Fitting an antibody to the C-terminal domain of HrpB

The target is the C-terminal domain of HrpB, a bacterial ATP-dependent RNA helicase, and the site poses a problem of mixed chemistry. An exposed loop sets a lysine among glycine, proline and phenylalanine, while the neighbouring strands and helix mingle arginines and glutamates with greasy side chains. A binder has to cover the nonpolar surface without stranding charged groups away from water.

Target sequence: MCEVLWGMLSYGQQQEVRSIAPSHITVPAGSEIRLEYRLGTEAPVLRVRLQECFGLADTPAVDRGRRPVLMELLSPGFKPVQLTSDLRSFWSGTYFEVRKELRRRYPKHSWPENPLEAEAVRGVQKRR

Starting antibody Fv: VH: QVQLQESGPGLVAPSQSLSITCTVSGFSLTDYDVNWVRQPPGKGLEWLGMIDGEEEIYYNSALKSRLSISKDNSKSQVFLKMNSLHTDDTARYYCARLFTQNKAYWGQGTTLTVSS VL: DIVLTQSPASLSASVGETVTITCRASGNILIFFAWYQQKQGKSPQLLVYYAKYLADGVPSRFSGSGSGTQYSLKINSLQPEDFGSYYCQHDYFDSVTFGGGTKLEIK

The two are predicted to dock like this:
Amino acid sequence: MCEVLWGMLSYGQQQEVRSIAPSHITVPAGSEIRLEYRLGTEAPVLRVRLQECFGLADTPAVDRGRRPVLMELLSPGFKPVQLTSDLRSFWSGTYFEVRKELRRRYPKHSWPENPLEAEAVRGVQKRR
Amino acid sequence: QVQLQESGPGLVAPSQSLSITCTVSGFSLTDYDVNWVRQPPGKGLEWLGMIDGEEEIYYNSALKSRLSISKDNSKSQVFLKMNSLHTDDTARYYCARLFTQNKAYWGQGTTLTVSS
Amino acid sequence: DIVLTQSPASLSASVGETVTITCRASGNILIFFAWYQQKQGKSPQLLVYYAKYLADGVPSRFSGSGSGTQYSLKINSLQPEDFGSYYCQHDYFDSVTFGGGTKLEIK
């Protein structure tokens, strides 16, 4: 049903829908992550591991960039460690408190002091 | 459909060990943490511990010396072992996905009675 | 280690009343905060997550609020199905904590 309705839209109409309510967001590590649209939240939820977001300065947004997603940031083991819709503020502050705990529990993973200049990865630290 | 189901021995004597299995379906154990929670009759909920998607294990500090949590990802099973049982360990034992999301998933629980 | 102090421990109210249950934390940074309802003989059911968002299927007469160390669950216009036990819960990194519970009984 949805595929038939989608196919009835022009290319321009399809692009307009994608700019307002995308189904997925690609993060710096290359993962395409499904957005969770909930009636009880102002914005969709992006559930993603923190190390997959290194290099991402600002919170991804929907509705043509007007609505930042709610980021549920996860440990390498997919345990929630932070909730934010202001990723820039997170990197400059709370990240360092979270980093202390992540380094202790996941010492083989990279937890850079400068996450904006770091390579995003899905797993343990790559050799450089 | 996400489901969790506990199975355990029901009745165990004091000083012996408990082994409970949580069988999950509808999700991969590599993608979510699974928690153990107990509830003594007529009392509140007490968190026992959890195991995450990369097999890091976290325990309630008051019970840590008696607890062991492990899992088998290929069988979709999580295991709880508790040693040196006391009558105070009598409770309903649950496995659950507890971290805050729009849904939480609990098993039905299995009752353990510790009695001679 | 965060301790959750939930109050009151029990509460009697009539259908149609509005009640508030509170949960006080011993420390800050509690955005992973949830409320559960448990009916006798059943597993707990999620009501509120991230302190303020309603779980799927939860009626709008429920609302969660709070920040820092103080959190509340409000139930407007109580219905017969709302009687039971309520628990607050906090998840922080390497531990999960539950409040002591509130038994909500019909007056």

Every structure and binding change here comes from computation on predicted interfaces, and none is measured. Residues are numbered sequentially along each chain, without a standard antibody scheme. Antibody residues carry a VH or VL label, and unlabelled ones belong to the target. Each step is compared with the current lead, which at first is the starting Fv.

Step 1. Problem: In terms of predicted binding, is VL Y50D an improvement or a regression over the current lead? Solution: A large regression, so the mutation is dropped. VL Tyr50, in CDR-L2, hydrogen-bonds to Glu72 and rests against both that residue and Leu83, on the target's strands. With aspartate, the model cannot place the antibody with any confidence, so there are no new contacts to read. The likely trouble is that aspartate removes the ring covering the leucine and brings a negative charge toward a glutamate.

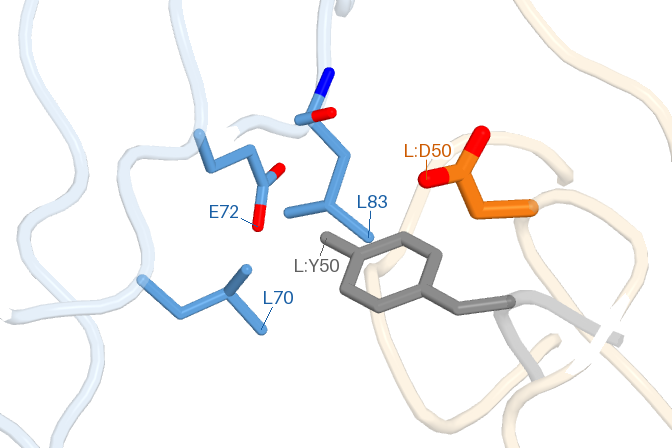
VL Y50D near Leu70, Glu72 and Leu83, with the old side chain in gray, the new one in orange and target residues in blue. These views use one predicted model apiece and draw its polar contacts as dashes; the text goes by what most predictions agree on, which may be fewer bonds.

Step 2. Problem: If the VH Y58D variant were made, would it lose grip on the target? Solution: No, its grip is predicted to tighten, and it becomes the current lead. VH Tyr58, in CDR-H2, lies against Arg105 and hydrogen-bonds to Tyr106. Aspartate trades those contacts for a salt bridge to Arg105, and nearby VH Asp52 gains one too. Pairing this helix arginine with two carboxylates appears to outweigh the losses, which include a backbone hydrogen bond from VH Asp31 to Arg47.

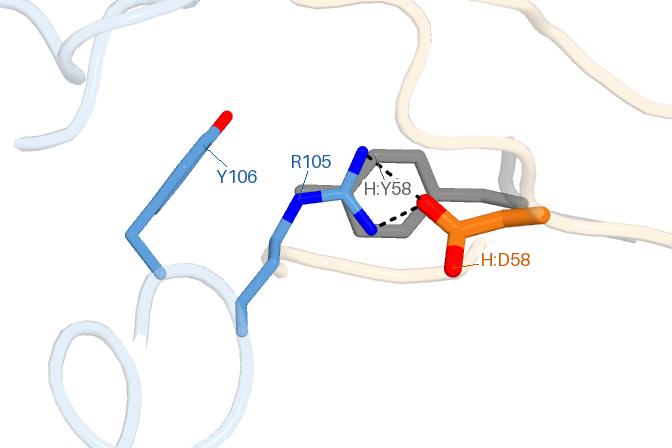
VH Y58D beside the target's Arg105 and Tyr106.

Step 3. Problem: Does VH F99P, together with VL F33L, disrupt association with the target? Solution: Yes, predicted association weakens, and neither mutation is kept. VH Phe99, in CDR-H3, covers Lys79 and Pro80, whereas proline makes no lasting contact. VL position 33, in CDR-L1, has no stable hold on the target with either side chain. Hydrogen bonds from VL Tyr50 to Glu72 and from the VL Phe93 backbone to Lys79 also vanish, although VH Asp33 gains a salt bridge to Lys79. The missing VH ring is the obvious suspect, but the VL mutation could contribute indirectly.

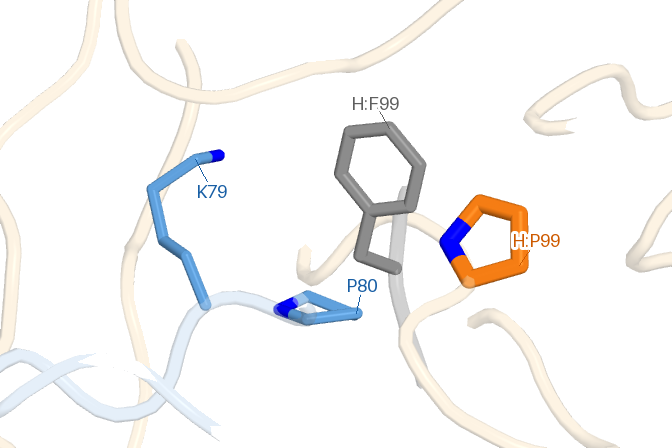
VH F99P beside the target's Lys79 and Pro80.

Step 4. Problem: For predicted binding, is VH Y32F a gain or a loss against the current lead? Solution: Neither; it performs on par, and the tyrosine stays. Both rings lie against Arg47 from this CDR-H1 position. Elsewhere, VL Phe32 picks up contacts from Pro80 to Gln82, while VH Phe99 slips off Lys79. Since the mutation removes only a hydroxyl, that group seems to add little here.

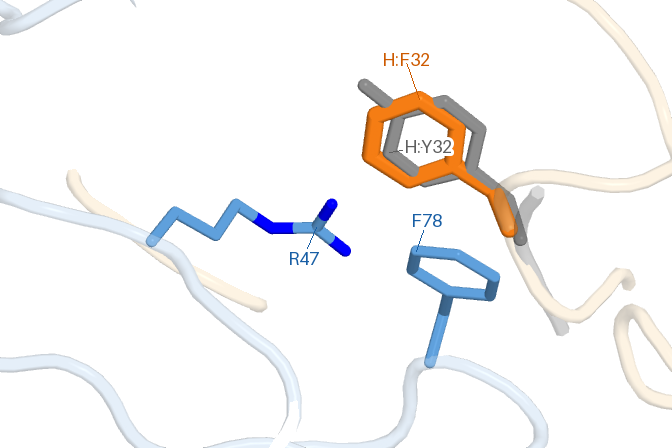
VH Y32F near the target's Arg47 and Phe78.

Step 5. Problem: Would a VH D31L variant hold the target less firmly? Solution: No, its modelled grip stays about the same, and the lead is unchanged. VH Asp31, also in CDR-H1, only grazes Phe78, while leucine settles against the ring. Leucine is a natural partner for phenylalanine, yet this added contact brings no clear benefit.

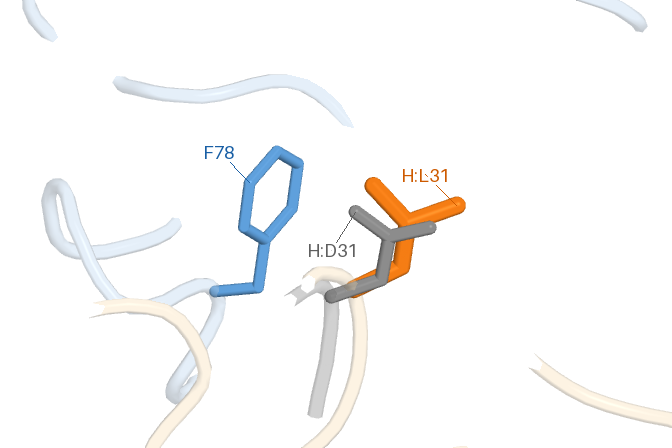
VH D31L next to the target's Phe78.

Step 6. Problem: Does VH D52E disturb association with the target? Solution: Yes, the model has association weakening, so the aspartate stays. VH Asp52 sits against Gly77, forms a salt bridge with Arg105 and hydrogen-bonds to Tyr106. Glutamate keeps both polar links but leans on Tyr106 instead of Gly77. VH Phe99 also loses Lys79, and VL Phe93 loses Val98. With the charge unchanged, the extra methylene probably spoils a close fit against the loop.

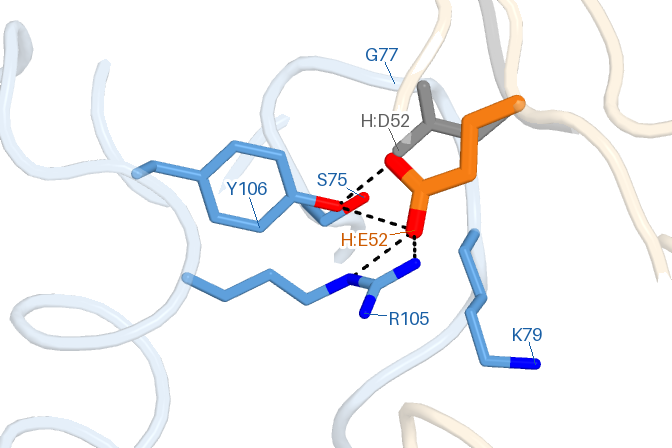
VH D52E among the target's Gly77, Lys79, Arg105 and Tyr106.

Step 7. Problem: Is VL D91S predicted to bind better or worse than the current lead? Solution: Neither; the two are about level, and the mutation is not adopted. VL Asp91, in CDR-L3, forms a salt bridge with Lys79, and serine has no persistent contact to replace it. Meanwhile VL Phe32 gains Pro80 and Val81, and VL Ile31 shifts from Val81 to Leu83. That packing may compensate, or the bridge may barely repay the cost of taking two charges out of water.

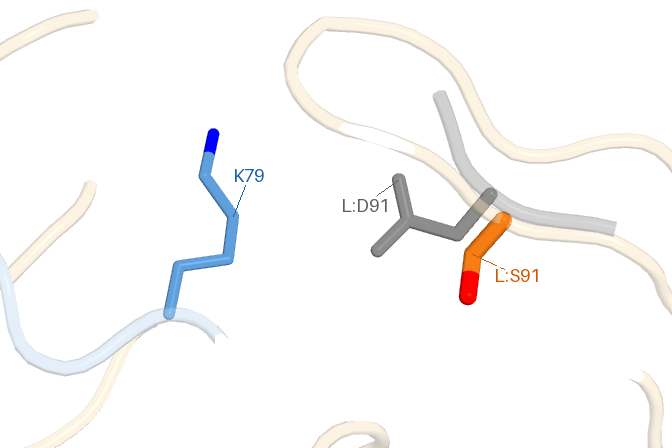
VL D91S next to the target's Lys79.

Step 8. Problem: If the VH D33V variant were made, would its grip loosen? Solution: No, it is expected to tighten, and this variant takes over as the current lead. VH Asp33, in CDR-H1, merely brushes Gly77, Phe78 and Lys79, whereas valine nestles against Lys79. Removing an acid near a lysine may sound unhelpful, but lysine carries its charge at the end of a hydrocarbon stem. Valine plausibly covers that stem while relieving the interface of a poorly paired carboxylate.

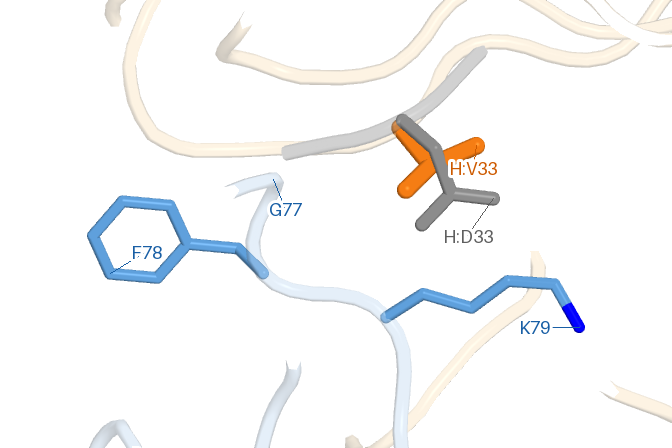
VH D33V facing the target's Gly77, Phe78 and Lys79.

Step 9. Problem: Does VL F93G disrupt association with the target? Solution: No, computed association is essentially unaffected, and the lead keeps its phenylalanine. VL Phe93, in CDR-L3, touches Val81, Glu101, Leu102 and Arg105, and its backbone hydrogen-bonds to Lys79. Glycine retains only a glancing contact with Lys79. Hydrogen bonds from VL Tyr49 to Arg38 and from the VL Tyr92 backbone to Lys79 go too, while VH Asp58 gains a salt bridge to Lys79. That bridge may offset something, but the contacts do not explain why so much loss costs so little.

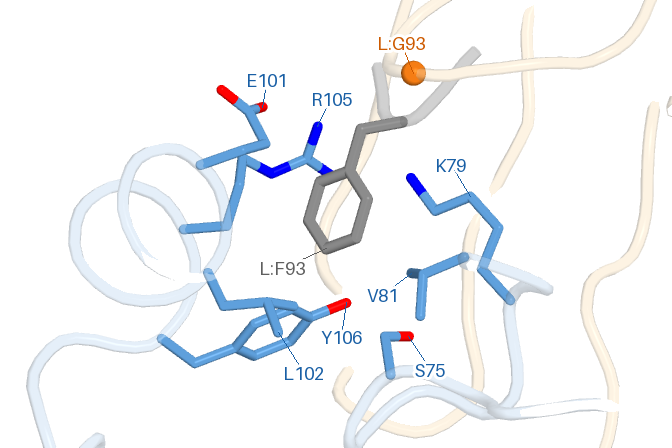
VL F93G near the target's Lys79, Val81, Glu101, Leu102 and Arg105.

Step 10. Problem: In predicted binding, is VH T30L/V33I an improvement or a regression? Solution: A regression, so the pair is discarded. VH position 30 only skims Phe78, whether threonine or leucine. VH Ile33 keeps the valine's contact with Lys79 and adds Phe78. However, VH Phe99 comes away from Lys79 and Pro80, and VH Asn102 from Arg38, despite some new VL contacts. The bulkier isoleucine may crowd CDR-H3 off the target, though the two mutations are not tested separately.

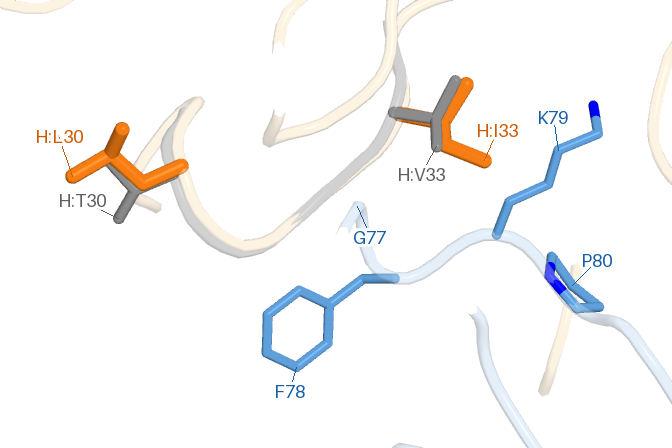
VH T30L/V33I along the target loop from Gly77 to Pro80.

Step 11. Problem: Would a VH Q101P variant lose its hold on the target? Solution: No, its predicted hold is much the same, and the glutamine remains. VH Gln101, in CDR-H3, rests on Arg47. Proline touches Glu36 instead, and VL Tyr53 loses contact with Thr41. The position seems tolerant, perhaps because one modest contact replaces another.

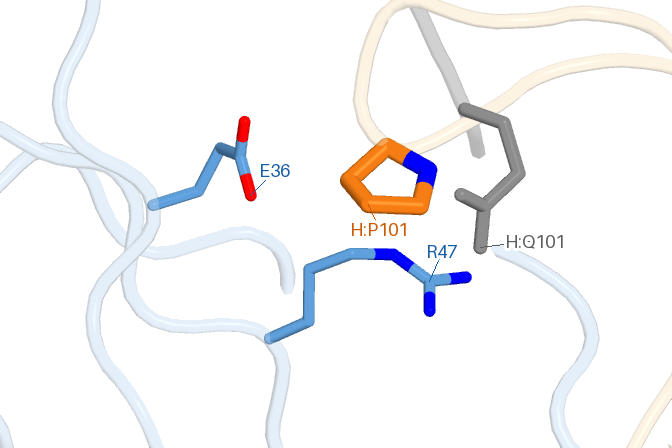
VH Q101P near the target's Glu36 and Arg47.

Step 12. Problem: Does VH E56P/I57T interfere with association? Solution: No, modelled association hardly changes, and neither mutation is carried forward. In CDR-H2, proline lies against Tyr106 just as VH Glu56 does, and VH position 57 makes no sustained contact before or after. This suggests that touching the Tyr106 ring from VH position 56 does not require a charge.

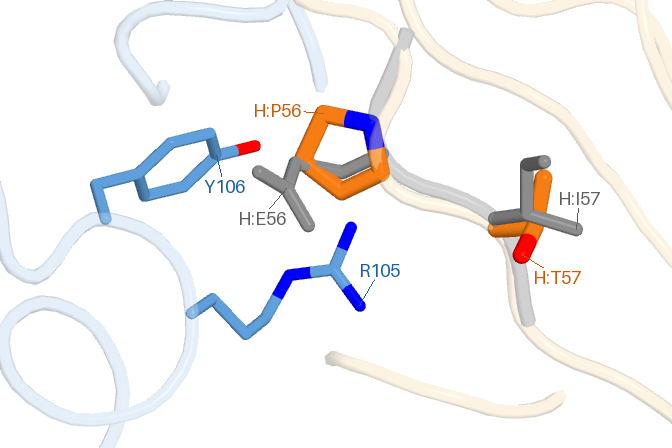
VH E56P/I57T near the target's Arg105 and Tyr106.

Step 13. Problem: Does VH M50V with VL Y49M improve on the current lead's predicted binding, or fall behind it? Solution: It falls behind, and both mutations are set aside. VH Met50, in CDR-H2, lies along Lys79, which the shorter valine scarcely reaches. The framework residue VL Tyr49 both touches and hydrogen-bonds to Arg38, and methionine keeps only the touch. VH Phe99 also loses Lys79 and Pro80, and VH Glu54 loses Tyr106. Thinner cover on the lysine is a plausible cause, but either mutation could be responsible.

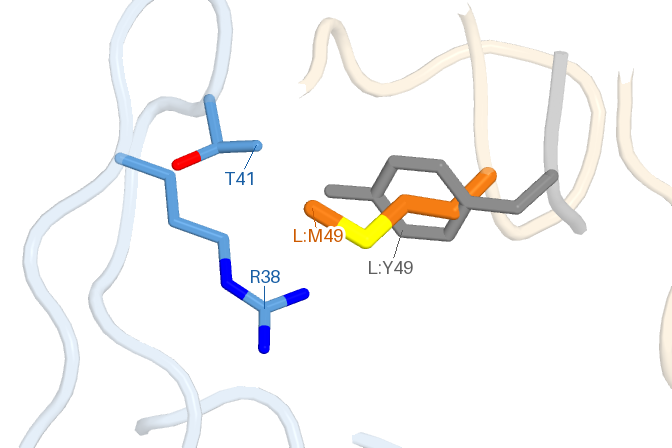
VL Y49M beside the target's Arg38 and Thr41.

Step 14. Problem: If the VH D31E/E56V variant were made, would it lose grip on the target? Solution: No, its grip is predicted to tighten, making it the current lead. VH Glu31 reaches Phe78, which the aspartate only grazes. VH Val56 keeps the contact with Tyr106 using a compact nonpolar side chain, and the VL Phe93 backbone gains a hydrogen bond to Arg105. Neither mutation can claim the credit alone. Leucine also reaches Phe78 in step 5, and proline also removes the VH Glu56 charge in step 12, both without gain, so the particular side chains or their combination may matter.

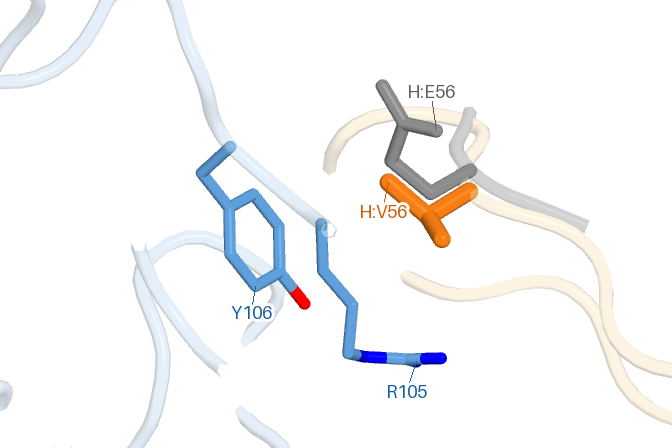
VH E56V beside the target's Arg105 and Tyr106.

Step 15. Problem: Does VL F32R disrupt association with the target? Solution: No, predicted association is about the same, and the mutation is left out. In the current lead, VL Phe32 of CDR-L1 has no consistent target contact. Arginine lies against Pro80 and hydrogen-bonds to its backbone, but also brings a positive charge close to Lys79. The new contacts and the repulsion may roughly cancel.

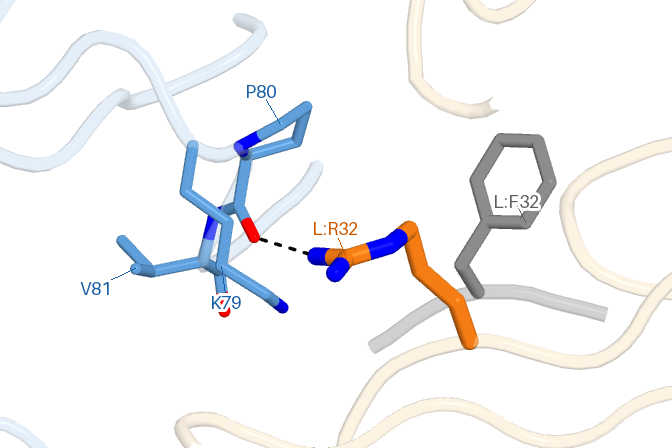
VL F32R near the target's Lys79, Pro80 and Val81.

The best design overall is the lead from step 14, which carries VH D31E/D33V/E56V/Y58D and an unchanged VL. Its interface is modelled with confidence, and its predicted binding is far better than that of the starting Fv.

Final sequence: VH: QVQLQESGPGLVAPSQSLSITCTVSGFSLTEYVVNWVRQPPGKGLEWLGMIDGEEVIDYNSALKSRLSISKDNSKSQVFLKMNSLHTDDTARYYCARLFTQNKAYWGQGTTLTVSS VL: DIVLTQSPASLSASVGETVTITCRASGNILIFFAWYQQKQGKSPQLLVYYAKYLADGVPSRFSGSGSGTQYSLKINSLQPEDFGSYYCQHDYFDSVTFGGGTKLEIK

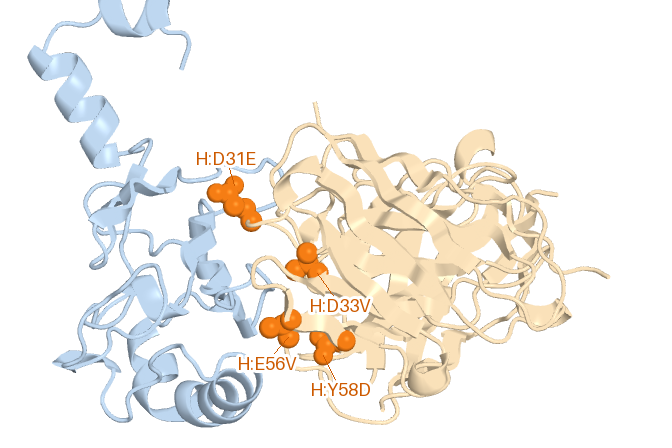
The whole final complex, with the target in pale blue, the antibody in pale orange and the side chains that differ from the start as orange spheres.

So what does this target want? The predictions favor nonpolar cover around the Lys79 loop: valine at VH 33, the long methionine at VH 50 and an aromatic ring at VH 99. All three variants that take VH Phe99 off both Lys79 and Pro80 fare worse, though each carries two mutations. Arg105 is best served by aspartates at VH 52 and 58, with the former and VH Gly53 fitted closely against Gly77. On the strands, the model favors tyrosine at VL 50, where it can cover Leu83 and hydrogen-bond to Glu72. Glutamate at VH 31 and valine at VH 56, facing Phe78 and Tyr106, are favored as a pair.

The predictions argue most strongly against aspartate at VL 50, and also against lengthening VH Asp52 to glutamate. More tentatively, they discourage extra bulk at VH 30 and 33 together, and replacing VH Met50 and VL Tyr49 together. VH 32 and 101 and VL 32, 91 and 93 each tolerate the one substitution tried, so a contact seen in a model is not necessarily one that predicted binding depends on.